Q: The target is an addiction module component from Rhodospirillales, possibly just one domain of it: MSDVPVPTRQEIVDLLQAVLEGNSSRLAAAEWAAEVQENIESEDPEAVDPEMWHLLRLAASLDVKSGEAYLHSDNDIRDWIEGRK

The starting binder is a nanobody, numbered sequentially along its chain: QVQLVESGGGLVQAGGSLRLSCAVSGRSFRIYSFGWFRQAPGKEREFVAGITGYGDSTYVADSAKGRFTISRDNAKNSVYLQMDSLKPEDTALYYCAARVGITVSTLGEEDKYSYWGQGTQVTVSS

The two are predicted to dock like this:
Amino acid sequence: MSDVPVPTRQEIVDLLQAVLEGNSSRLAAAEWAAEVQENIESEDPEAVDPEMWHLLRLAASLDVKSGEAYLHSDNDIRDWIEGRK
Amino acid sequence: QVQLVESGGGLVQAGGSLRLSCAVSGRSFRIYSFGWFRQAPGKEREFVAGITGYGDSTYVADSAKGRFTISRDNAKNSVYLQMDSLKPEDTALYYCAARVGITVSTLGEEDKYSYWGQGTQVTVSS
Repeated sequence: MSDVPVPTRQEIVDLLQAVLEGNSSRLAAAEWAAEVQENIESEDPEAVDPEMWHLLRLAASLDVKSGEAYLHSDNDIRDWIEGRK
Repeated sequence: QVQLVESGGGLVQAGGSLRLSCAVSGRSFRIYSFGWFRQAPGKEREFVAGITGYGDSTYVADSAKGRFTISRDNAKNSVYLQMDSLKPEDTALYYCAARVGITVSTLGEEDKYSYWGQGTQVTVSS
């Protein structure tokens, strides 16, 4: 049974910033985001903040690779934080 | 990003109690999970107890089970370790640590923790 509260957009931003600063691995952040996403989806979600939801889905993809490199670069993460993508 | 400062350590007789506090600075306290670790002289640092930042699940090492309780106070950005029925083998330097993630089964994995305090000494006399 999930009692995990819905995160705020700022909390996702702070998670992404921790990745950029080397204070969280991409895997840890992606696992966090994926778990939260699954919990939100399983609880008959009410209206969630669409900007938070967008960032959460992006964070859940942080460990995905294309060939030898991560699919998303650090610059992509910076763009997400700043609202440019 | 996050800074941790432990307090509440000291000298206590066996069977006694202490409450350790960990003051956490920084933003978004809720996304962090926290752990208490300890290191006795000549031994490797070991996990004592942890609490997730999302869902507030706890996990306590077998050596502390039933005696130690971890908690957090989001209003005060603080984490606590209540230690009861203390034994001489609990003597150690106790560290508060923080990590990103909510997976309870990995709360004891020291290398997952990115932020560490300086430690507070607990000494239990017989």

How does it sit?

A: CDR1 lies against the target's helical E11, D14, L15 and W32, with salt bridges from binder R27 to D14 and binder R30 to E11. CDR2 covers the target's N-terminal loop, and CDR3 spans target L15, N23, S24, W32 and E35. All structures and outcomes here come from computer prediction, with nothing measured. Each trial makes replacements in the parent, the best design so far.

Q: What comes of I to T at position 31, Y to E at 54 and I to F at 102?

A: I31 touches target E11, D14, L15 and W32; Y54 covers target V4, P5, P7 and V36; I102 meets target W32 and E35. Predicted binding is far weaker, with no reliable placement. Polar side chains may suit those largely nonpolar patches poorly, but no replacement is isolated.

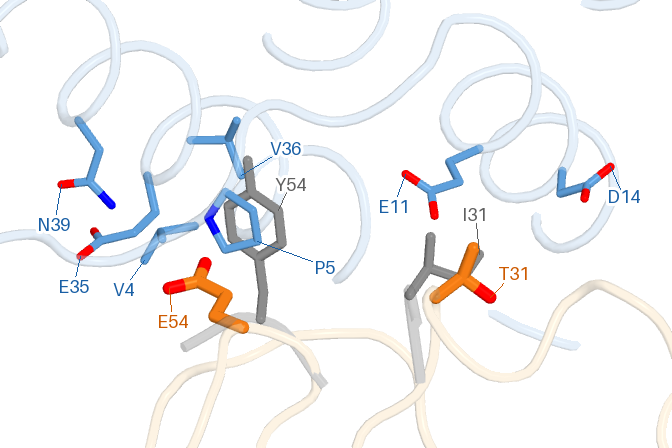
Y to E at 54 and I to T at 31 on the parent's pose near V4, P5 and E11, with old side chains gray, new ones orange and target residues blue. The close-ups each come from a single predicted structure, whose polar contacts are dashed; the text follows the consensus of the predictions, so the two can differ.

Q: And S to T at 28, Y to N at 54 and V to L at 100?

A: S28 hydrogen-bonds to target D14, Y54 covers the N-terminal loop, and V100 touches target L15 and S24. This is predicted to bind better and becomes the parent. T28 loses the hydrogen bond but stays against target E11 and D14, N54 makes a backbone hydrogen bond with target D3, and L100 reaches target L15, A28 and W32. Binder I102 and T103 gain hydrogen bonds to target E35. Leucine's reach may help, though the credit is shared.

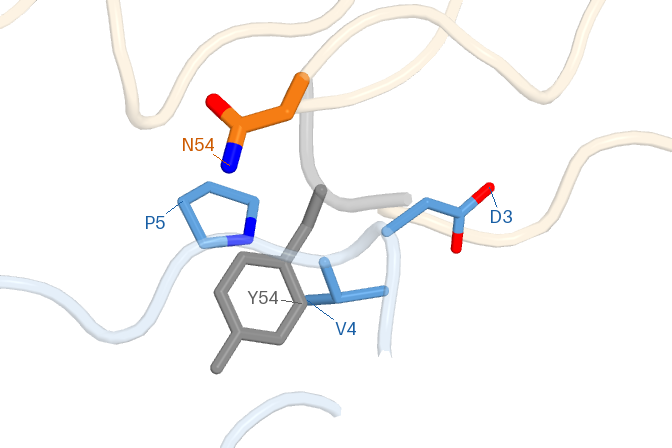
Y to N at 54 beside target D3, V4 and P5, with the old binder laid onto the new pose.

Q: What about Y to W at 115?

A: Y115 hydrogen-bonds to the backbone of target N23. The replacement is predicted to be tolerated, and the parent stays. W115 only grazes N23, suggesting that bond matters little.

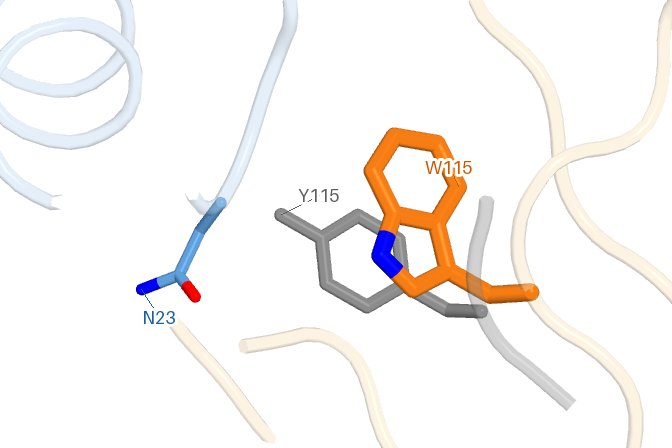
Y to W at 115 beside target N23.

Q: How do I to L at 31, L to V at 100 and I to A at 102 fare?

A: I31 and L100 both touch target L15 and W32, while I102 meets target V4 and E35. Predicted affinity decreases sharply, and the pose is uncertain. Shorter or reshaped side chains may leave nonpolar surface uncovered.

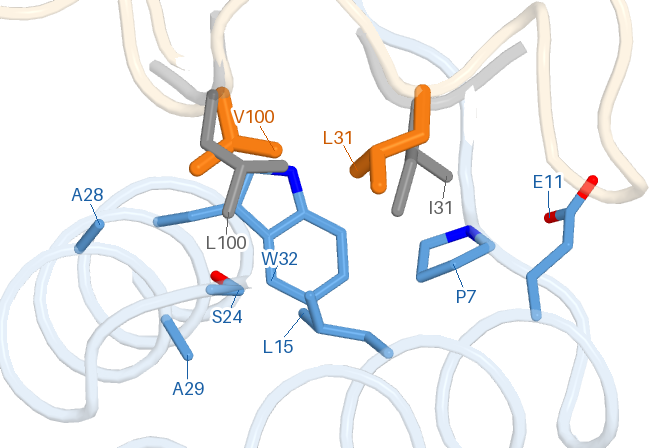
I to L at 31 and L to V at 100 on the parent's pose, near target L15 and W32.

Q: Next, R to I at 27, T to W at 103 and K to S at 112?

A: R27 pairs with target D14, T103 hydrogen-bonds to target E35, and K112 brushes target E31. The variant comes out behind in the prediction. I27 and S112 make no lasting contact, and W103 only skims E35. The lost polar partners are a plausible cause.

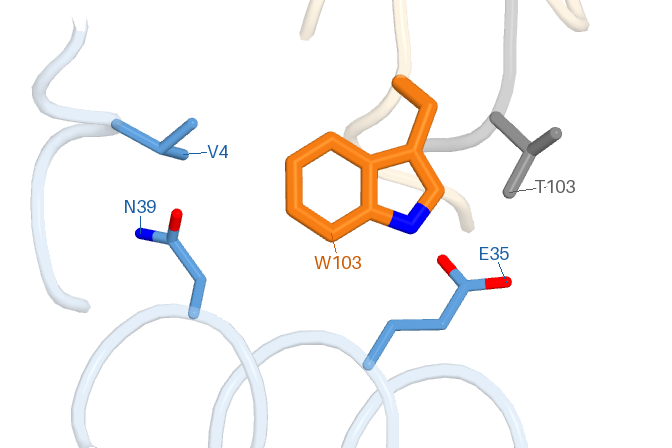
T to W at 103 near target V4, E35 and N39.

Q: What of R to N at 27, L to V at 100 and Y to N at 115?

A: The parent's residues meet, respectively, target D14, the target's L15 and W32 patch, and target N23. This is predicted to bind much worse, without a dependable pose. Losing charge and nonpolar bulk together may be too costly.

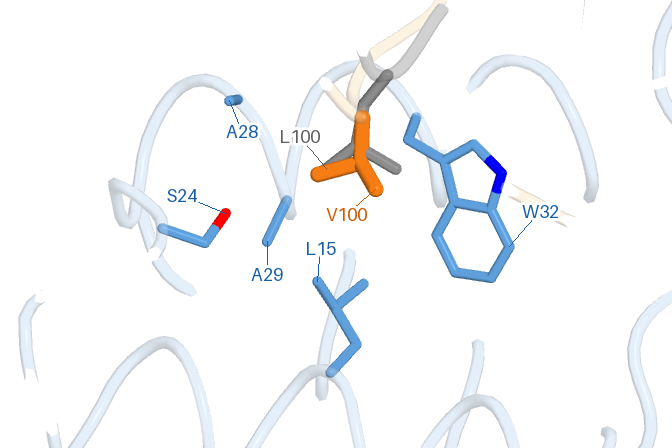
L to V at 100 near target L15, A28 and W32.

Q: And R to H at 27, Y to K at 32 and S to R at 57?

A: R27 has its salt bridge, binder Y32 grazes target L15, and S57 hydrogen-bonds to target D3. Predicted binding is far weaker, and no convincing complex emerges. A charge beside nonpolar L15 could be unfavorable.

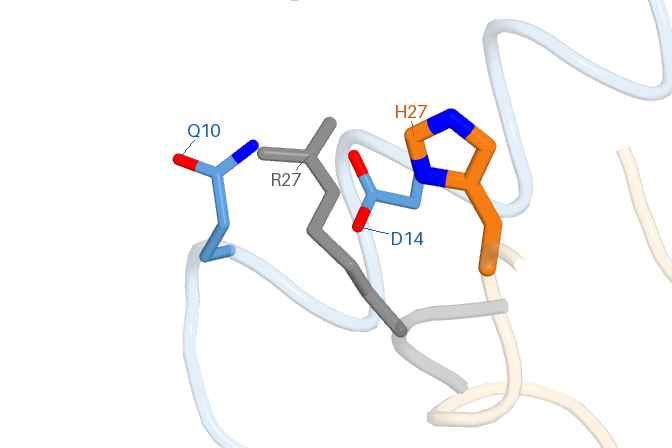
R to H at 27 on the parent's pose, near target Q10 and D14.

Q: How about R to G at 27, Y to R at 32 and I to Y at 102?

A: Again R27 meets target D14 and Y32 skims target L15, while I102 touches target V4 and E35. The set is predicted to be very damaging, leaving the placement unclear. Like the previous trial, it removes R27 and charges position 32; either could matter.

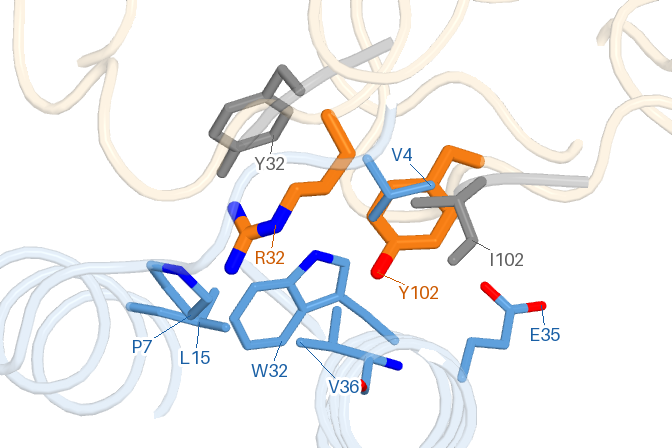
I to Y at 102 and Y to R at 32 on the parent's pose, near target V4, L15 and W32.

Q: What happens with R to Y at 27, S to R at 57 and I to Y at 102?

A: The old residues contact, in order, target D14, D3, and V4 with E35. Predicted affinity increases, making this the parent. Y27 rests on D14 and R57 on D3. Y102 spreads across target V4, P5, W32 and E35, hydrogen-bonding to W32 and keeping its backbone bond to E35, while binder T103 loses its bond. A ring with a hydroxyl plausibly suits this mixed surface. R57 and Y102 each appeared in the preceding trials, which casts suspicion on their companions there.

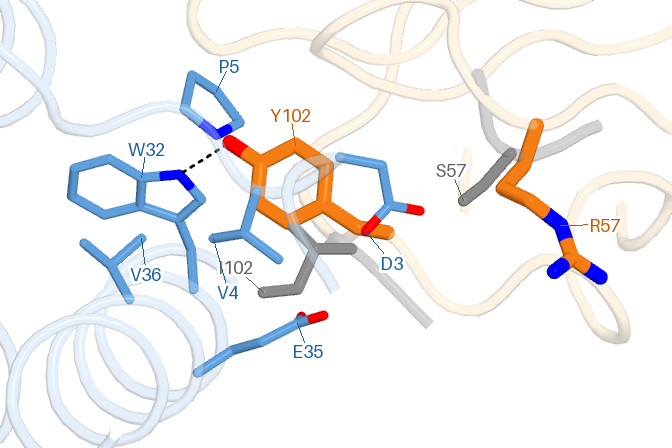
I to Y at 102 and S to R at 57 near target D3, V4, W32 and E35.

Q: Then R to Y at 30, N to R at 54 and L to M at 100?

A: R30 pairs with target E11 and bonds to the target's V6 backbone, N54 hydrogen-bonds to target S2 and D3, and L100 touches target L15, A28 and W32. This falls far behind in the prediction, with no trustworthy pose. Disrupted hydrogen bonding may contribute.

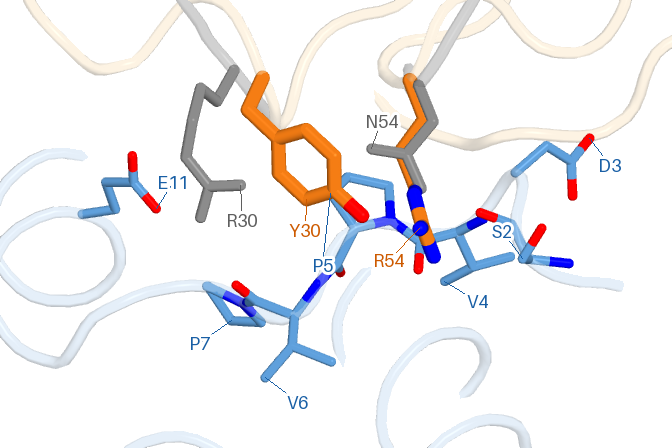
N to R at 54 and R to Y at 30 on the parent's pose, near target D3, V6 and E11.

Q: What about Y to R at 27, N to Y at 54 and Y to P at 102?

A: Y27 leans on target D14, N54 holds target S2 and D3, and Y102 covers target W32 and E35. Predicted binding is much weaker and the arrangement unresolved. Proline lacks both the aromatic ring and a backbone NH, one possible explanation.

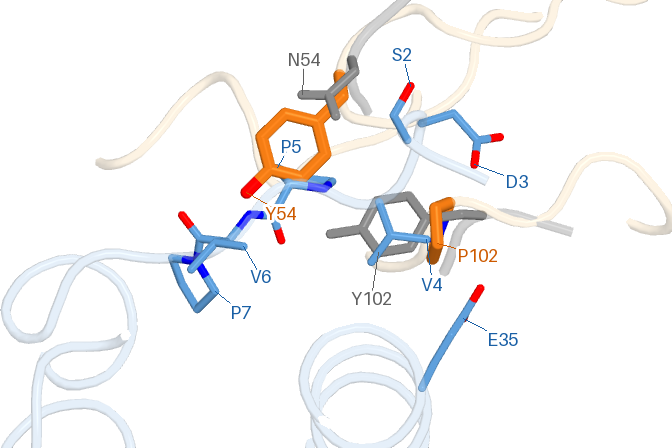
Y to P at 102 and N to Y at 54 on the parent's pose, near target D3, P5 and E35.

Q: And R to K at 57, Y to W at 102 and T to F at 103?

A: R57 lies against target D3, Y102 bonds to target W32, and T103 brushes target E35. The variant is predicted to bind far worse and has no credible pose. Adjacent bulky rings might crowd the site.

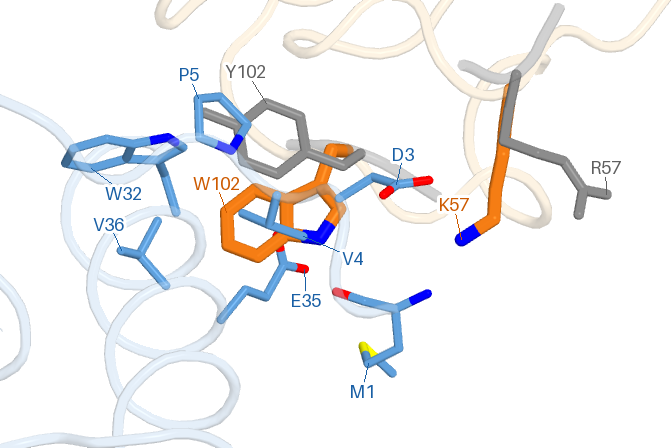
Y to W at 102 and R to K at 57 near target D3, W32 and E35.

Q: What does R to S at 30 do?

A: R30 links target E11 and the target's V6 backbone. Predicted affinity decreases steeply, and the placement becomes unreliable. This replacement stands alone, so the loss belongs to position 30. Serine is uncharged and probably too short to bridge helix and loop.

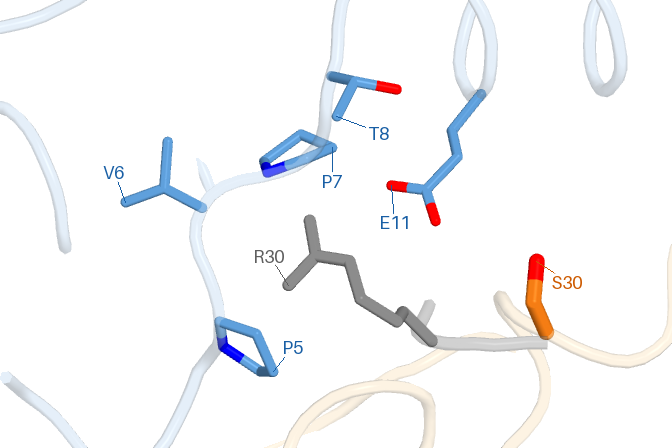
R to S at 30 near target V6 and E11.

Q: And Y to R at 27 by itself?

A: Y27 rests on target D14. The replacement is predicted to be advantageous and is carried forward. R27 restores the salt bridge, so opposite charge likely serves better than a ring here. The earlier gain apparently came despite Y27, from R57, Y102 or both.

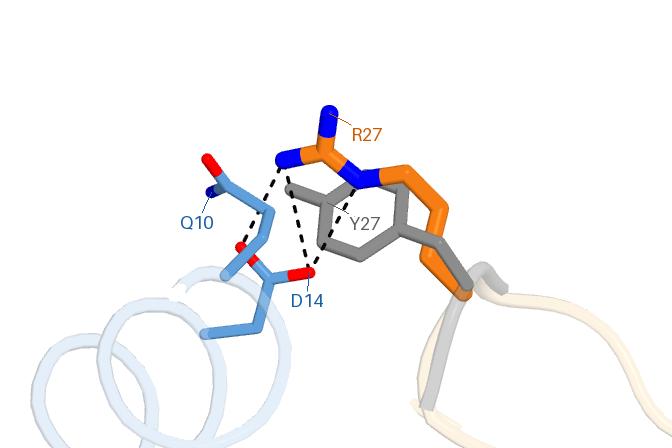
Y to R at 27 near target Q10 and D14.

Q: How about N to Y at 54, R to V at 57 and L to V at 100?

A: N54 bonds to the backbone of target S2 and D3, R57 touches D3, and L100 meets target L15, A28 and W32. Predicted binding is far weaker, with no settled pose. Y54 and V100 were in the starting design, so their fit may depend on their neighbors, or V57 may be responsible.

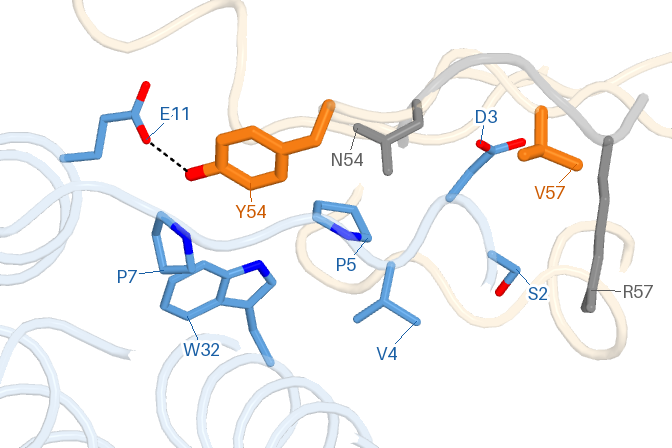
N to Y at 54 and R to V at 57 near target S2, D3 and P5.

Q: What of D to E at 56?

A: D56 hydrogen-bonds through its backbone to target D3, despite their like charges. Predicted binding is essentially unchanged, and the parent stays. E56 keeps the bond, presumably because it needs no particular side chain.

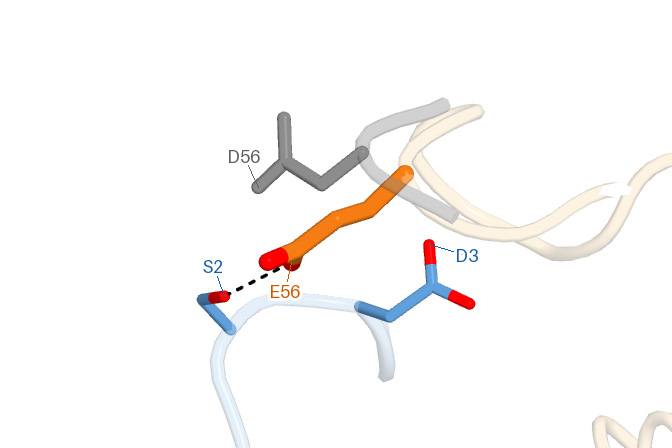
D to E at 56 beside target S2 and D3.

Q: And T to S at 103?

A: T103 only grazes target E35. The variant comes out level in the prediction and is not kept. S103 grazes E35 too, so the methyl group seems dispensable.

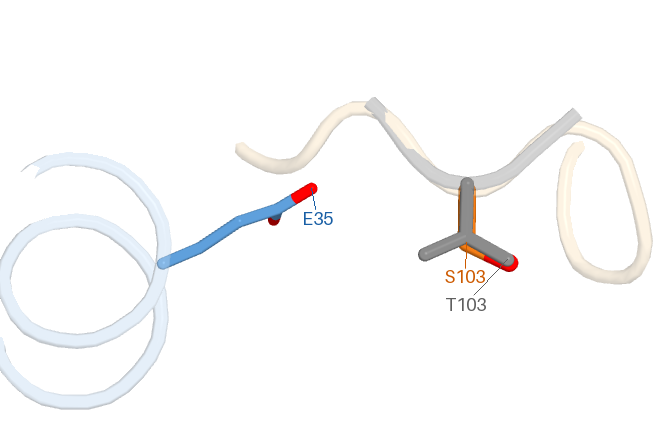
T to S at 103 beside target E35.

Q: Which design is best overall?

A: The parent formed by restoring R27, which is predicted to bind far better than the start, with a confidently modelled interface. It carries the new residues T28, N54, R57, L100 and Y102: QVQLVESGGGLVQAGGSLRLSCAVSGRTFRIYSFGWFRQAPGKEREFVAGITGNGDRTYVADSAKGRFTISRDNAKNSVYLQMDSLKPEDTALYYCAARLGYTVSTLGEEDKYSYWGQGTQVTVSS

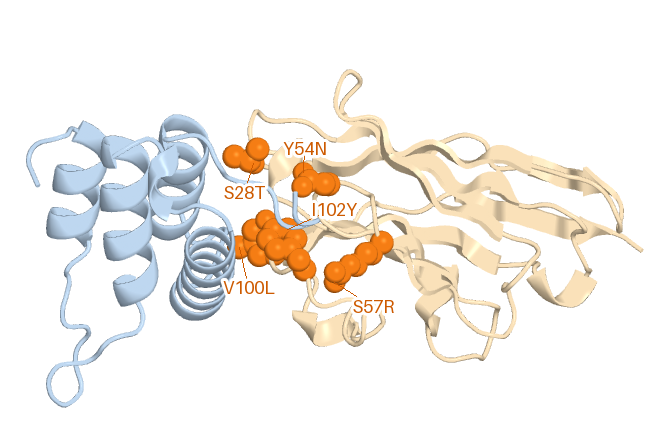
The whole final complex, with the target pale blue, the binder pale orange and side chains differing from the start as orange spheres.

Q: What does this target want from a binder?

A: The predictions most clearly favor arginines at binder positions 30 and 27, facing the target's acidic E11 and D14. With less certainty, since these changed in groups, they favor nonpolar I31 and L100 against target W32, with L100 also reaching L15 and A28; tyrosine at 102 between the target's N-terminal loop and its W32 and E35; and polar N54 and R57 around target D3. Positions 56, 103 and 115 accept conservative replacements. The predictions argue against giving up either CDR1 arginine and, more tentatively, against a positive charge at binder position 32, shorter side chains at 100 and 102, or bulky rings at 103.